A tryptophan on a helix is the most distinctive residue of this site on 7,8-dihydroneopterin aldolase from Gammaproteobacteria. The binder is an antibody Fv. All structures and effects on binding described here are computed, not measured.

Target sequence: MDTVLIEGLALEAVIGVYKWEQQIHQRLLLDLELGCDIARAARDDDLSATLDYAAISARLQKFCNEHRFELVETFAERMAELLQQAFGVTWVRLTLRKPGAVVDAAFVGIRIERGQREG

Starting antibody: VH: QVQLVESGGGVVRPGRSLRLSCAASGFDFSSYDFNWVRQAPGKGLEWVAYISRSGHRKYYRDSVKGRFTISRDDSKNTLYLQMNSLRTEDTAVYYCARTDLPEINEFFWYKVMGVWGLGTTVTVSS VL: DIVMTQSPLSLSVTPGEPASISCRSSQSLLVPGGLTLLDWYLQKPGHSPQLLIYLGSNRFSGVPDRFSGSGSGTEYTLKISRVEAEDVGVYYCMQTFQLPRTFGQGTKLEIK

Computed backbone of the complex, before any changes:
């Protein structure tokens, strides 16, 4: 299955279980793999058959501005739902990283996969 | 120049309502969170309310919950505080304050009240 | 709510001399990474507050280096190495560890 990549997308969010985490903004790092038919878009040079990377990125930052969650799991789940509902993405693999959360780790995070992967 | 100017203060009897405005200029209003902070005559500072840059997250001190509503209109670059059921203990100078986000490191930004308005006076007396 | 207690509530200082203001919190403001969620504000006479120090020890933009902050646990100190006439006003500590954000009662600095 062909995929479109958005990797290393930096998002600014308020996230975490502790009260003091509401007083800071944290960088989250997002890697996305999005199922799409690259051959179809390329054959016809059809903008409507491809994904709008700028719109996706802007919408995800808007989502981060609107919401605060305690768990990265919840955040990842809701972003996957948003991608499927708002952009018609039928399959997504999403990796969300929270760097700086553990002293001895580069990041903690979650990877989820949602929807139907073809091929 | 970056500026915040409050208005809408006045003298009112207990139980009445006022709406405060904070007009912003010199910066991208939609990119910032805001606070209201008040100061009773001869007293110290007291945080009142907060609104996120999206307008979706709002927080209040307990003594004003249910009576005060913070809001923003990004098309007018204006922050509001609707104050209902006013009490004599709400008498204060009210400041709006912009939340600035100095970077701690590449992963964290810290919320500070870096830009303050001039204040508007609310007096609640019978 | 976190209670912030300042001392002294008032001090009078000869210009050029140091000043020290203490702030105590009802619980620790320390979080992982060694960060202390405490800010210092100055309100000059007839003016709105202005930020001086954030995260216990970081000077905000434009704040002279004669101002310094320190402390840990529940005890915090703002120091002015050489007081100038423009430093007159009321100093407030404020915790940002949790909502509601709470200020100390203020310390009035005057020139002798």
């Amino acid at each position: 299955m062909d995929t479109v990549l958005i990797e290393g997308l930096a998002l600014e969010a308020v996230i975490g279980v502790y009260k003091w985490e509401q007083q800071i903004h944290q960088r989250l790092l997002l890697d996305l793999e999005l199922g799409c038919d690259i051959a179809r878009a390329a054959r016809d040079d059809d903008l409507s058959a491809t994904l709008d990377y700028a719109a996706i990125s802007a919408r995800l930052q808007k989502f981060c501005n609107e919401h605060r969650f305690e768990l990265v799991e919840t955040f990842a789940e809701r972003m996957a739902e948003l991608l499927q509902q708002a952009f018609g993405v039928t399959w997504v693999r999403l990796t969300l990283r929270k760097p700086g959360a553990v002293v001895d780790a580069a990041f903690v995070g979650i990877r989820i996969e949602r929807g139907q992967r073809e091929g | 120049q970056v500026q915040l100017v409050e208005s809408g203060g006045g003298v009112v009897r207990p139980g009445r309502s006022l709406r405060l405005s904070c007009a912003a200029s010199g910066f991208d209003f939609s990119s910032y969170d805001f606070n209201w902070v008040r100061q009773a005559p001869g007293k110290g500072l007291e945080w009142v309310a907060y609104i996120s840059r999206s307008g979706h997250r709002k927080y209040y001190r307990d003594s004003v919950k249910g009576r005060f509503t913070i809001s923003r209109d990004d098309s007018k670059n204006t922050l509001y505080l609707q104050m209902n059921s006013l009490r004599t203990e709400d008498t204060a100078v009210y400041y709006c304050a912009r939340t600035d986000l100095p970077e701690i490191n590449e992963f964290f930004w810290y919320k500070v009240m870096g830009v303050w308005g001039l204040g508007t006076t609310v007096t609640v007396s019978s | 709510d976190i209670v912030m207690t300042q001392s002294p509530l008032s001090l009078s200082v000869t210009p050029g001399e140091p000043a020290s203001i203490s702030c105590r919190s009802s619980q620790s403001l320390l979080v992982p990474g060694g960060l202390t969620l405490l800010d210092w504000y100055l309100q000059k006479p007839g003016h709105s507050p202005q930020l001086l120090i954030y995260l216990g020890s970081n000077r905000f933009s434009g704040v002279p280096d004669r101002f310094s902050g320190s402390g840990s646990g529940t005890e915090y100190t703002l120091k002015i190495s050489r007081v100038e006439a423009e430093d007159v006003g009321v100093y407030y500590c404020m915790q940002t560890f949790q909502l509601p954000r709470t200020f100390g009662q203020g310390t009035k600095l005057e020139i002798k």

Antibody residues are marked heavy or light and numbered sequentially along each chain; unmarked residues belong to the target. Initially, the light chain surrounds that tryptophan, W20, heavy CDR-H3 runs along the strand from I24 to R27, and heavy CDR-H2 meets E12, N65, E66 and R68. Each mutant is compared with its parent, the best design up to that point.

What does heavy W109H + light Q98A do?

Prediction: The pair is very harmful, and the parent stays. Heavy W109 hydrogen-bonds backbone to backbone with H25 and lies against H25, Q26 and R27, while light Q98 touches K19. Smaller side chains may give up needed packing, but the mutant cannot be placed reliably on the target, and neither change can be blamed alone.

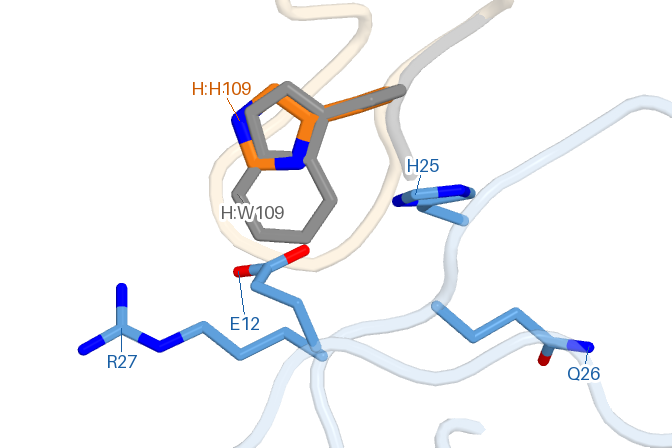
Heavy W109H is shown with the old side chain gray, the new one orange, and target E12, H25, Q26 and R27 blue. The close-ups each come from a single predicted structure, whose polar contacts are dashed; some don't hold up in repeat predictions, and the text doesn't count them.

How does heavy H56A, in CDR-H2, fare?

Prediction: It is harmless but brings no gain, so it is not kept. Alanine touches E66 as histidine did, suggesting that the ring is dispensable. Nearby, heavy R53 trades its hydrogen bond to N65 for simple contact.

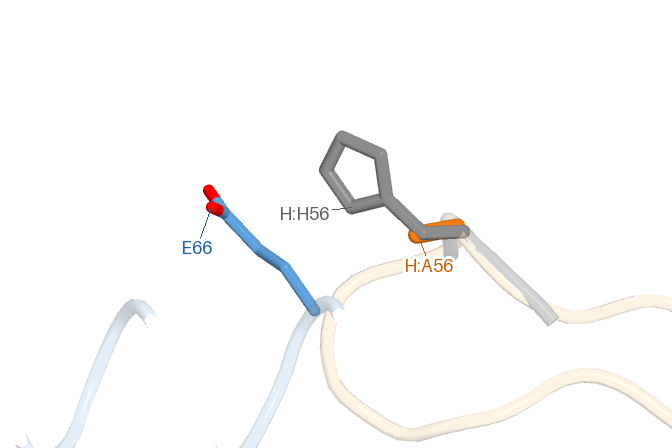
Heavy H56A is shown beside target E66.

What about heavy K111L, in CDR-H3?

Prediction: The effect is neutral, and lysine stays. It contacts Q23 and hydrogen-bonds to the backbones of Q22 and Q23, whereas leucine rests against I24 and H25. Heavy F108 also loses touch with G100. The new packing may offset the lost polar bonds.

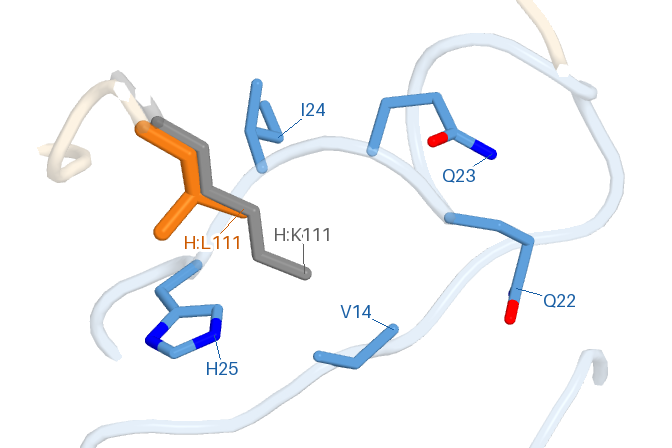
Heavy K111L appears with target V14 and Q22 through H25.

What happens with heavy R53Y, in CDR-H2?

Prediction: This mutant is predicted to be severely harmful and is dropped. Arginine forms a salt bridge with E12 and a hydrogen bond to N65. A rigid, uncharged ring cannot replace that charge pair, which is a plausible cause, although the mutant has no dependable bound structure to inspect.

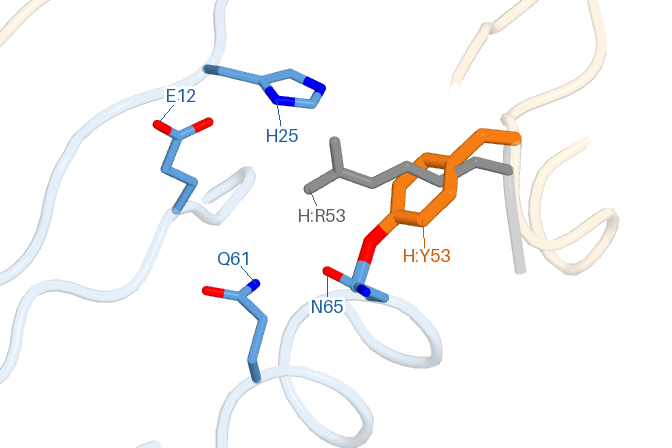
Heavy R53Y is drawn among target E12, H25, Q61 and N65.

How does heavy F108M + light L99Y, one change in each CDR3, compare?

Prediction: Together they are helpful, and this mutant becomes the parent. Heavy F108 lay against I24, Q26 and G100; methionine keeps only I24. Light L99 just grazed Q22 and Q23, whereas tyrosine settles against Q23. Meanwhile, heavy W109 loses contact with Q26, and light F97 loses its backbone bond to W20. The tyrosine's longer reach or the methionine's flexibility may outweigh these losses, but their effects cannot be separated.

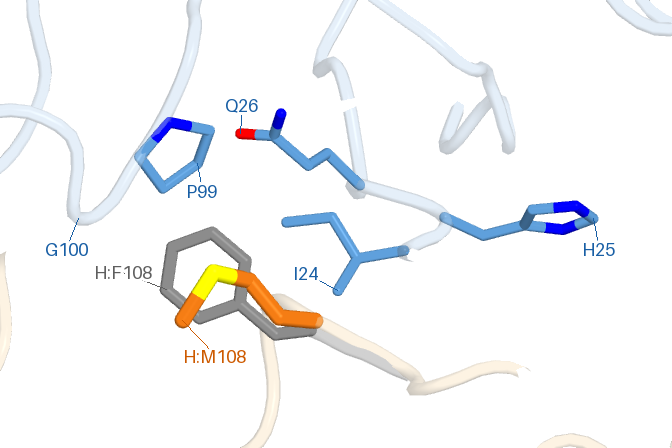
Heavy F108M is shown with target I24, H25, Q26, P99 and G100.

What follows from heavy R53K + heavy K111S?

Prediction: The combination is harmless, with no advantage, and is set aside. Lysine preserves the salt bridge to E12 and touches N65 without the hydrogen bond. Serine loses the bond to Q22 but keeps the Q23 contacts and adds a bond to that residue's backbone. Light F97 regains its backbone bond to W20. Conserving the charge pair and backbone pairing may be enough.

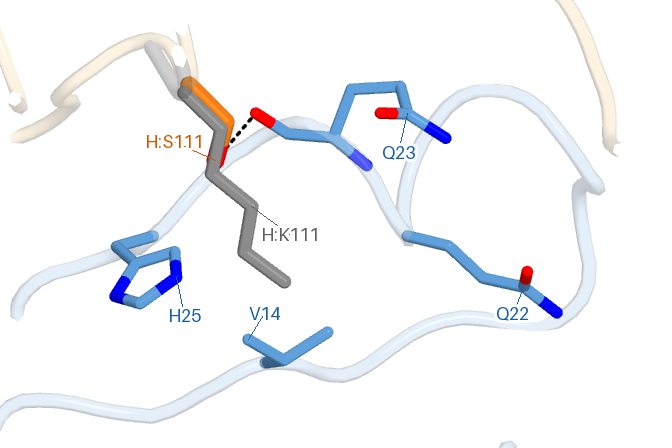
Heavy K111S appears beside target V14, Q22, Q23 and H25.

And heavy H56A + light F97Y?

Prediction: Modelled binding is essentially unchanged, and the parent stands. Alanine still meets E66. In CDR-L3, light F97 only brushes K19 and W20 in this parent, and tyrosine does the same while also grazing Q23. Its added hydroxyl appears to find no firm partner.

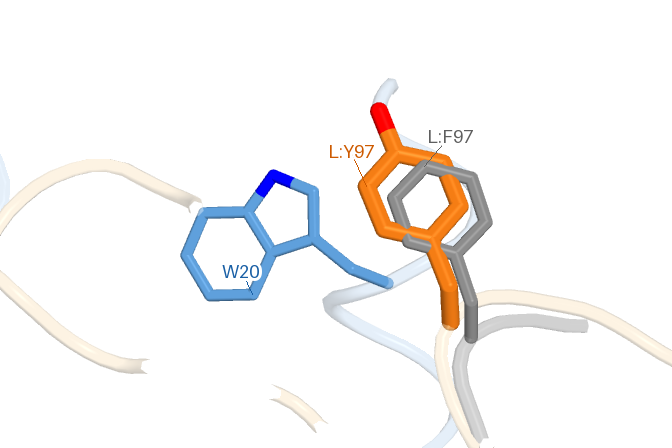
Light F97Y is drawn next to target W20.

What does heavy H56A do alone in the current parent?

Prediction: Again it is harmless without being an improvement, and histidine is retained. Contact with E66 persists, and heavy R53 once more touches N65 instead of hydrogen-bonding to it. A small side chain seems sufficient here.

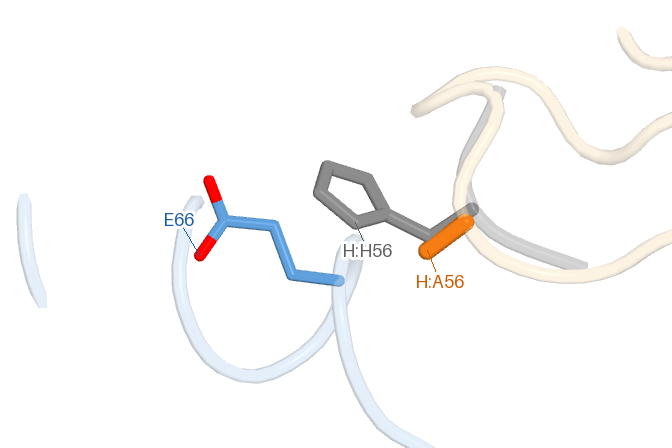
Target E66 is shown with heavy H56A.

What is the effect of heavy F107N, in CDR-H3?

Prediction: This change is predicted to be helpful and is carried forward. Both residues pair with the backbone of R27 and rest against P99, so the contacts do not explain the gain. A compact polar side chain may suit this spot better than a large hydrophobic ring.

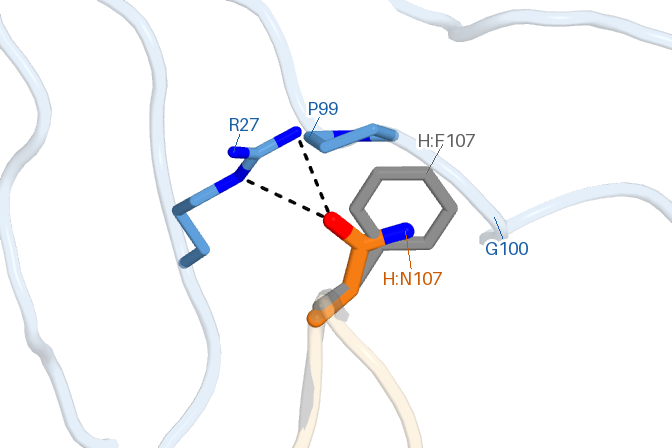
Heavy F107N appears with target R27, P99 and G100.

How about light V31G, in CDR-L1?

Prediction: Glycine is harmful, so valine stays. Valine presses against W20, while glycine makes no lasting contact with the target. Removing the side chain probably costs nonpolar packing on the indole ring and may also loosen the loop.

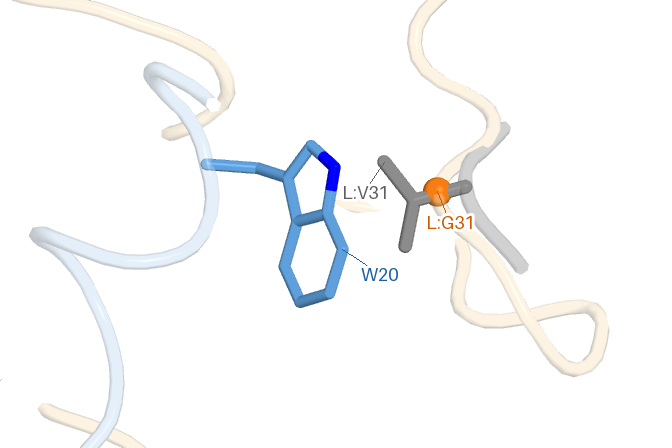
Light V31G is shown beside target W20.

What does heavy R53K do by itself?

Prediction: The swap is harmless, roughly matching the parent without replacing it. In this parent, arginine pairs with E12 and hydrogen-bonds to H25. Lysine keeps the salt bridge, gives up the H25 bond and touches N65, suggesting that positive charge matters more than the particular hydrogen bond.

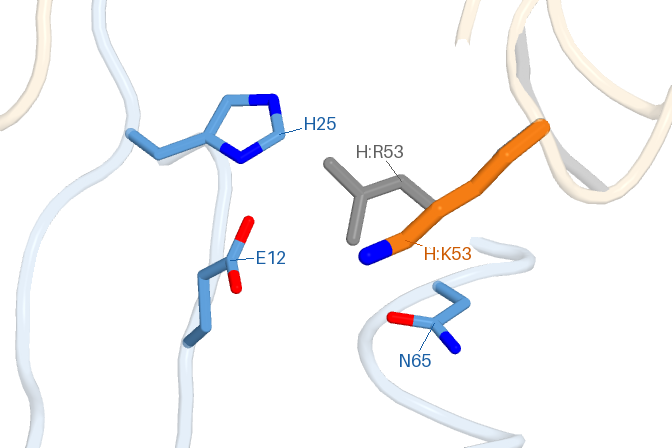
Heavy R53K is drawn with target E12, H25 and N65.

And heavy R53H, at the same position?

Prediction: This one is harmful and is discarded. Histidine touches N65 but loses both the E12 salt bridge and the H25 bond, although heavy W109 now contacts E12. Histidine is shorter and mostly uncharged. Taken with tyrosine and lysine, it points to a need for a long, positive side chain facing E12.

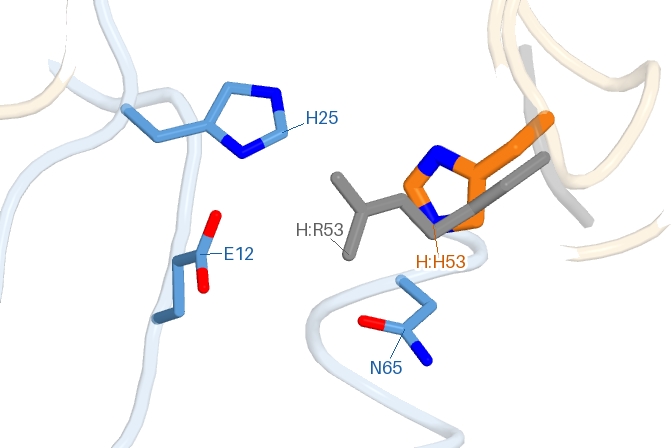
Heavy H53, from the R53H change, appears among target E12, H25 and N65.

What comes of heavy N107R?

Prediction: Arginine is predicted to be harmful, and asparagine remains. The backbone bond to R27 and the contact with P99 survive, and arginine also reaches G100, so lost contacts are not the explanation. Its charge may be unwelcome near R27, or bulk may be the problem, since phenylalanine also trails asparagine.

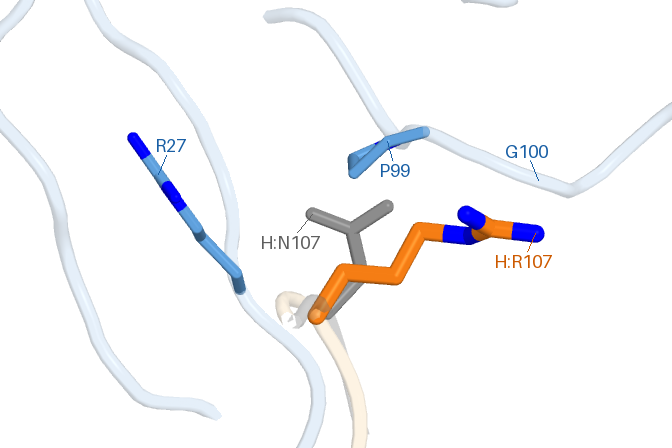
Heavy N107R is shown near target R27, P99 and G100.

How does light L37F, in CDR-L1, turn out?

Prediction: It is helpful, and the mutant takes over as parent. Leucine touched only W20, while phenylalanine spans W20, Q23 and I24. Light F97 also recovers its packing and backbone bond with W20. The broader ring plausibly fills the space beside the tryptophan more completely.

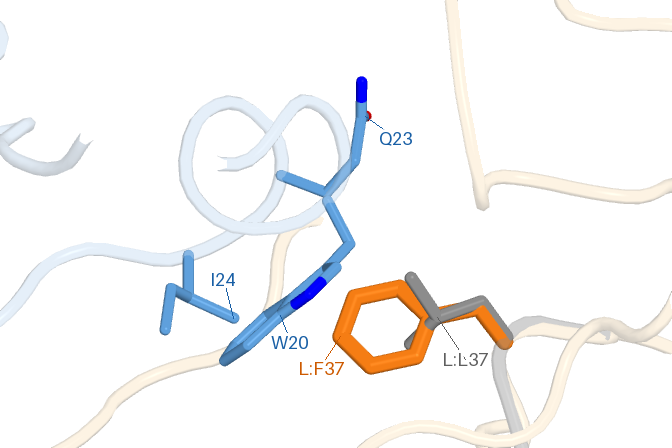
Light L37F is drawn with target W20, Q23 and I24.

What results from heavy S52N + light V31T?

Prediction: The pair is neutral and is not adopted. In CDR-H2, heavy S52 had no consistent target contact, whereas asparagine hydrogen-bonds to the backbone of N65. Threonine, branched like valine, maintains the contact with W20. The new bond may merely repay the cost of displacing water, or the two changes may cancel.

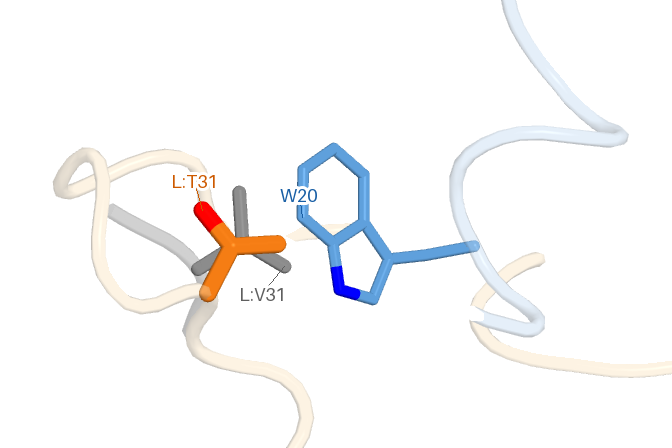
Light V31T appears next to target W20.

Which design is best overall?

It carries heavy F107N + heavy F108M + light L37F + light L99Y. It is predicted to be far better than the starting antibody, with moderate confidence in the modelled interface.

Final antibody: VH: QVQLVESGGGVVRPGRSLRLSCAASGFDFSSYDFNWVRQAPGKGLEWVAYISRSGHRKYYRDSVKGRFTISRDDSKNTLYLQMNSLRTEDTAVYYCARTDLPEINENMWYKVMGVWGLGTTVTVSS VL: DIVMTQSPLSLSVTPGEPASISCRSSQSLLVPGGLTFLDWYLQKPGHSPQLLIYLGSNRFSGVPDRFSGSGSGTEYTLKISRVEAEDVGVYYCMQTFQYPRTFGQGTKLEIK

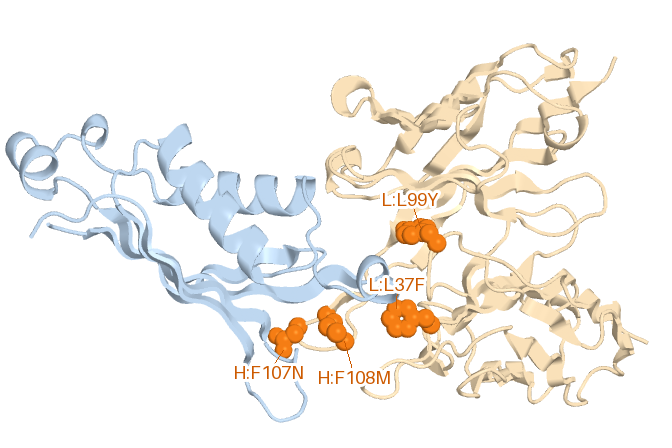
The whole final complex is shown with the target pale blue, the antibody pale orange, and side chains that differ from the start as orange spheres.

What does this target want from a binder?

Around W20 and Q23, the predictions favor close packing by the light chain: an aromatic ring at light 37 and a small branched side chain at light 31. Tyrosine at light 99 and methionine at heavy 108, against Q23 and I24 respectively, are supported only as a pair. Opposite E12, they favor a long, positive residue at heavy 53, either arginine or lysine.

Along the target strand, the models keep heavy 107 and heavy 109 bonded to the backbones of R27 and H25, with compact, polar asparagine preferred at heavy 107. Tryptophan is the prudent choice at heavy 109, though it was replaced only together with light Q98. Heavy 56 and heavy 111 appear more forgiving.

The predictions argue against tyrosine or histidine at heavy 53, bulky residues at heavy 107, glycine at light 31, and shrinking heavy W109 and light Q98 together.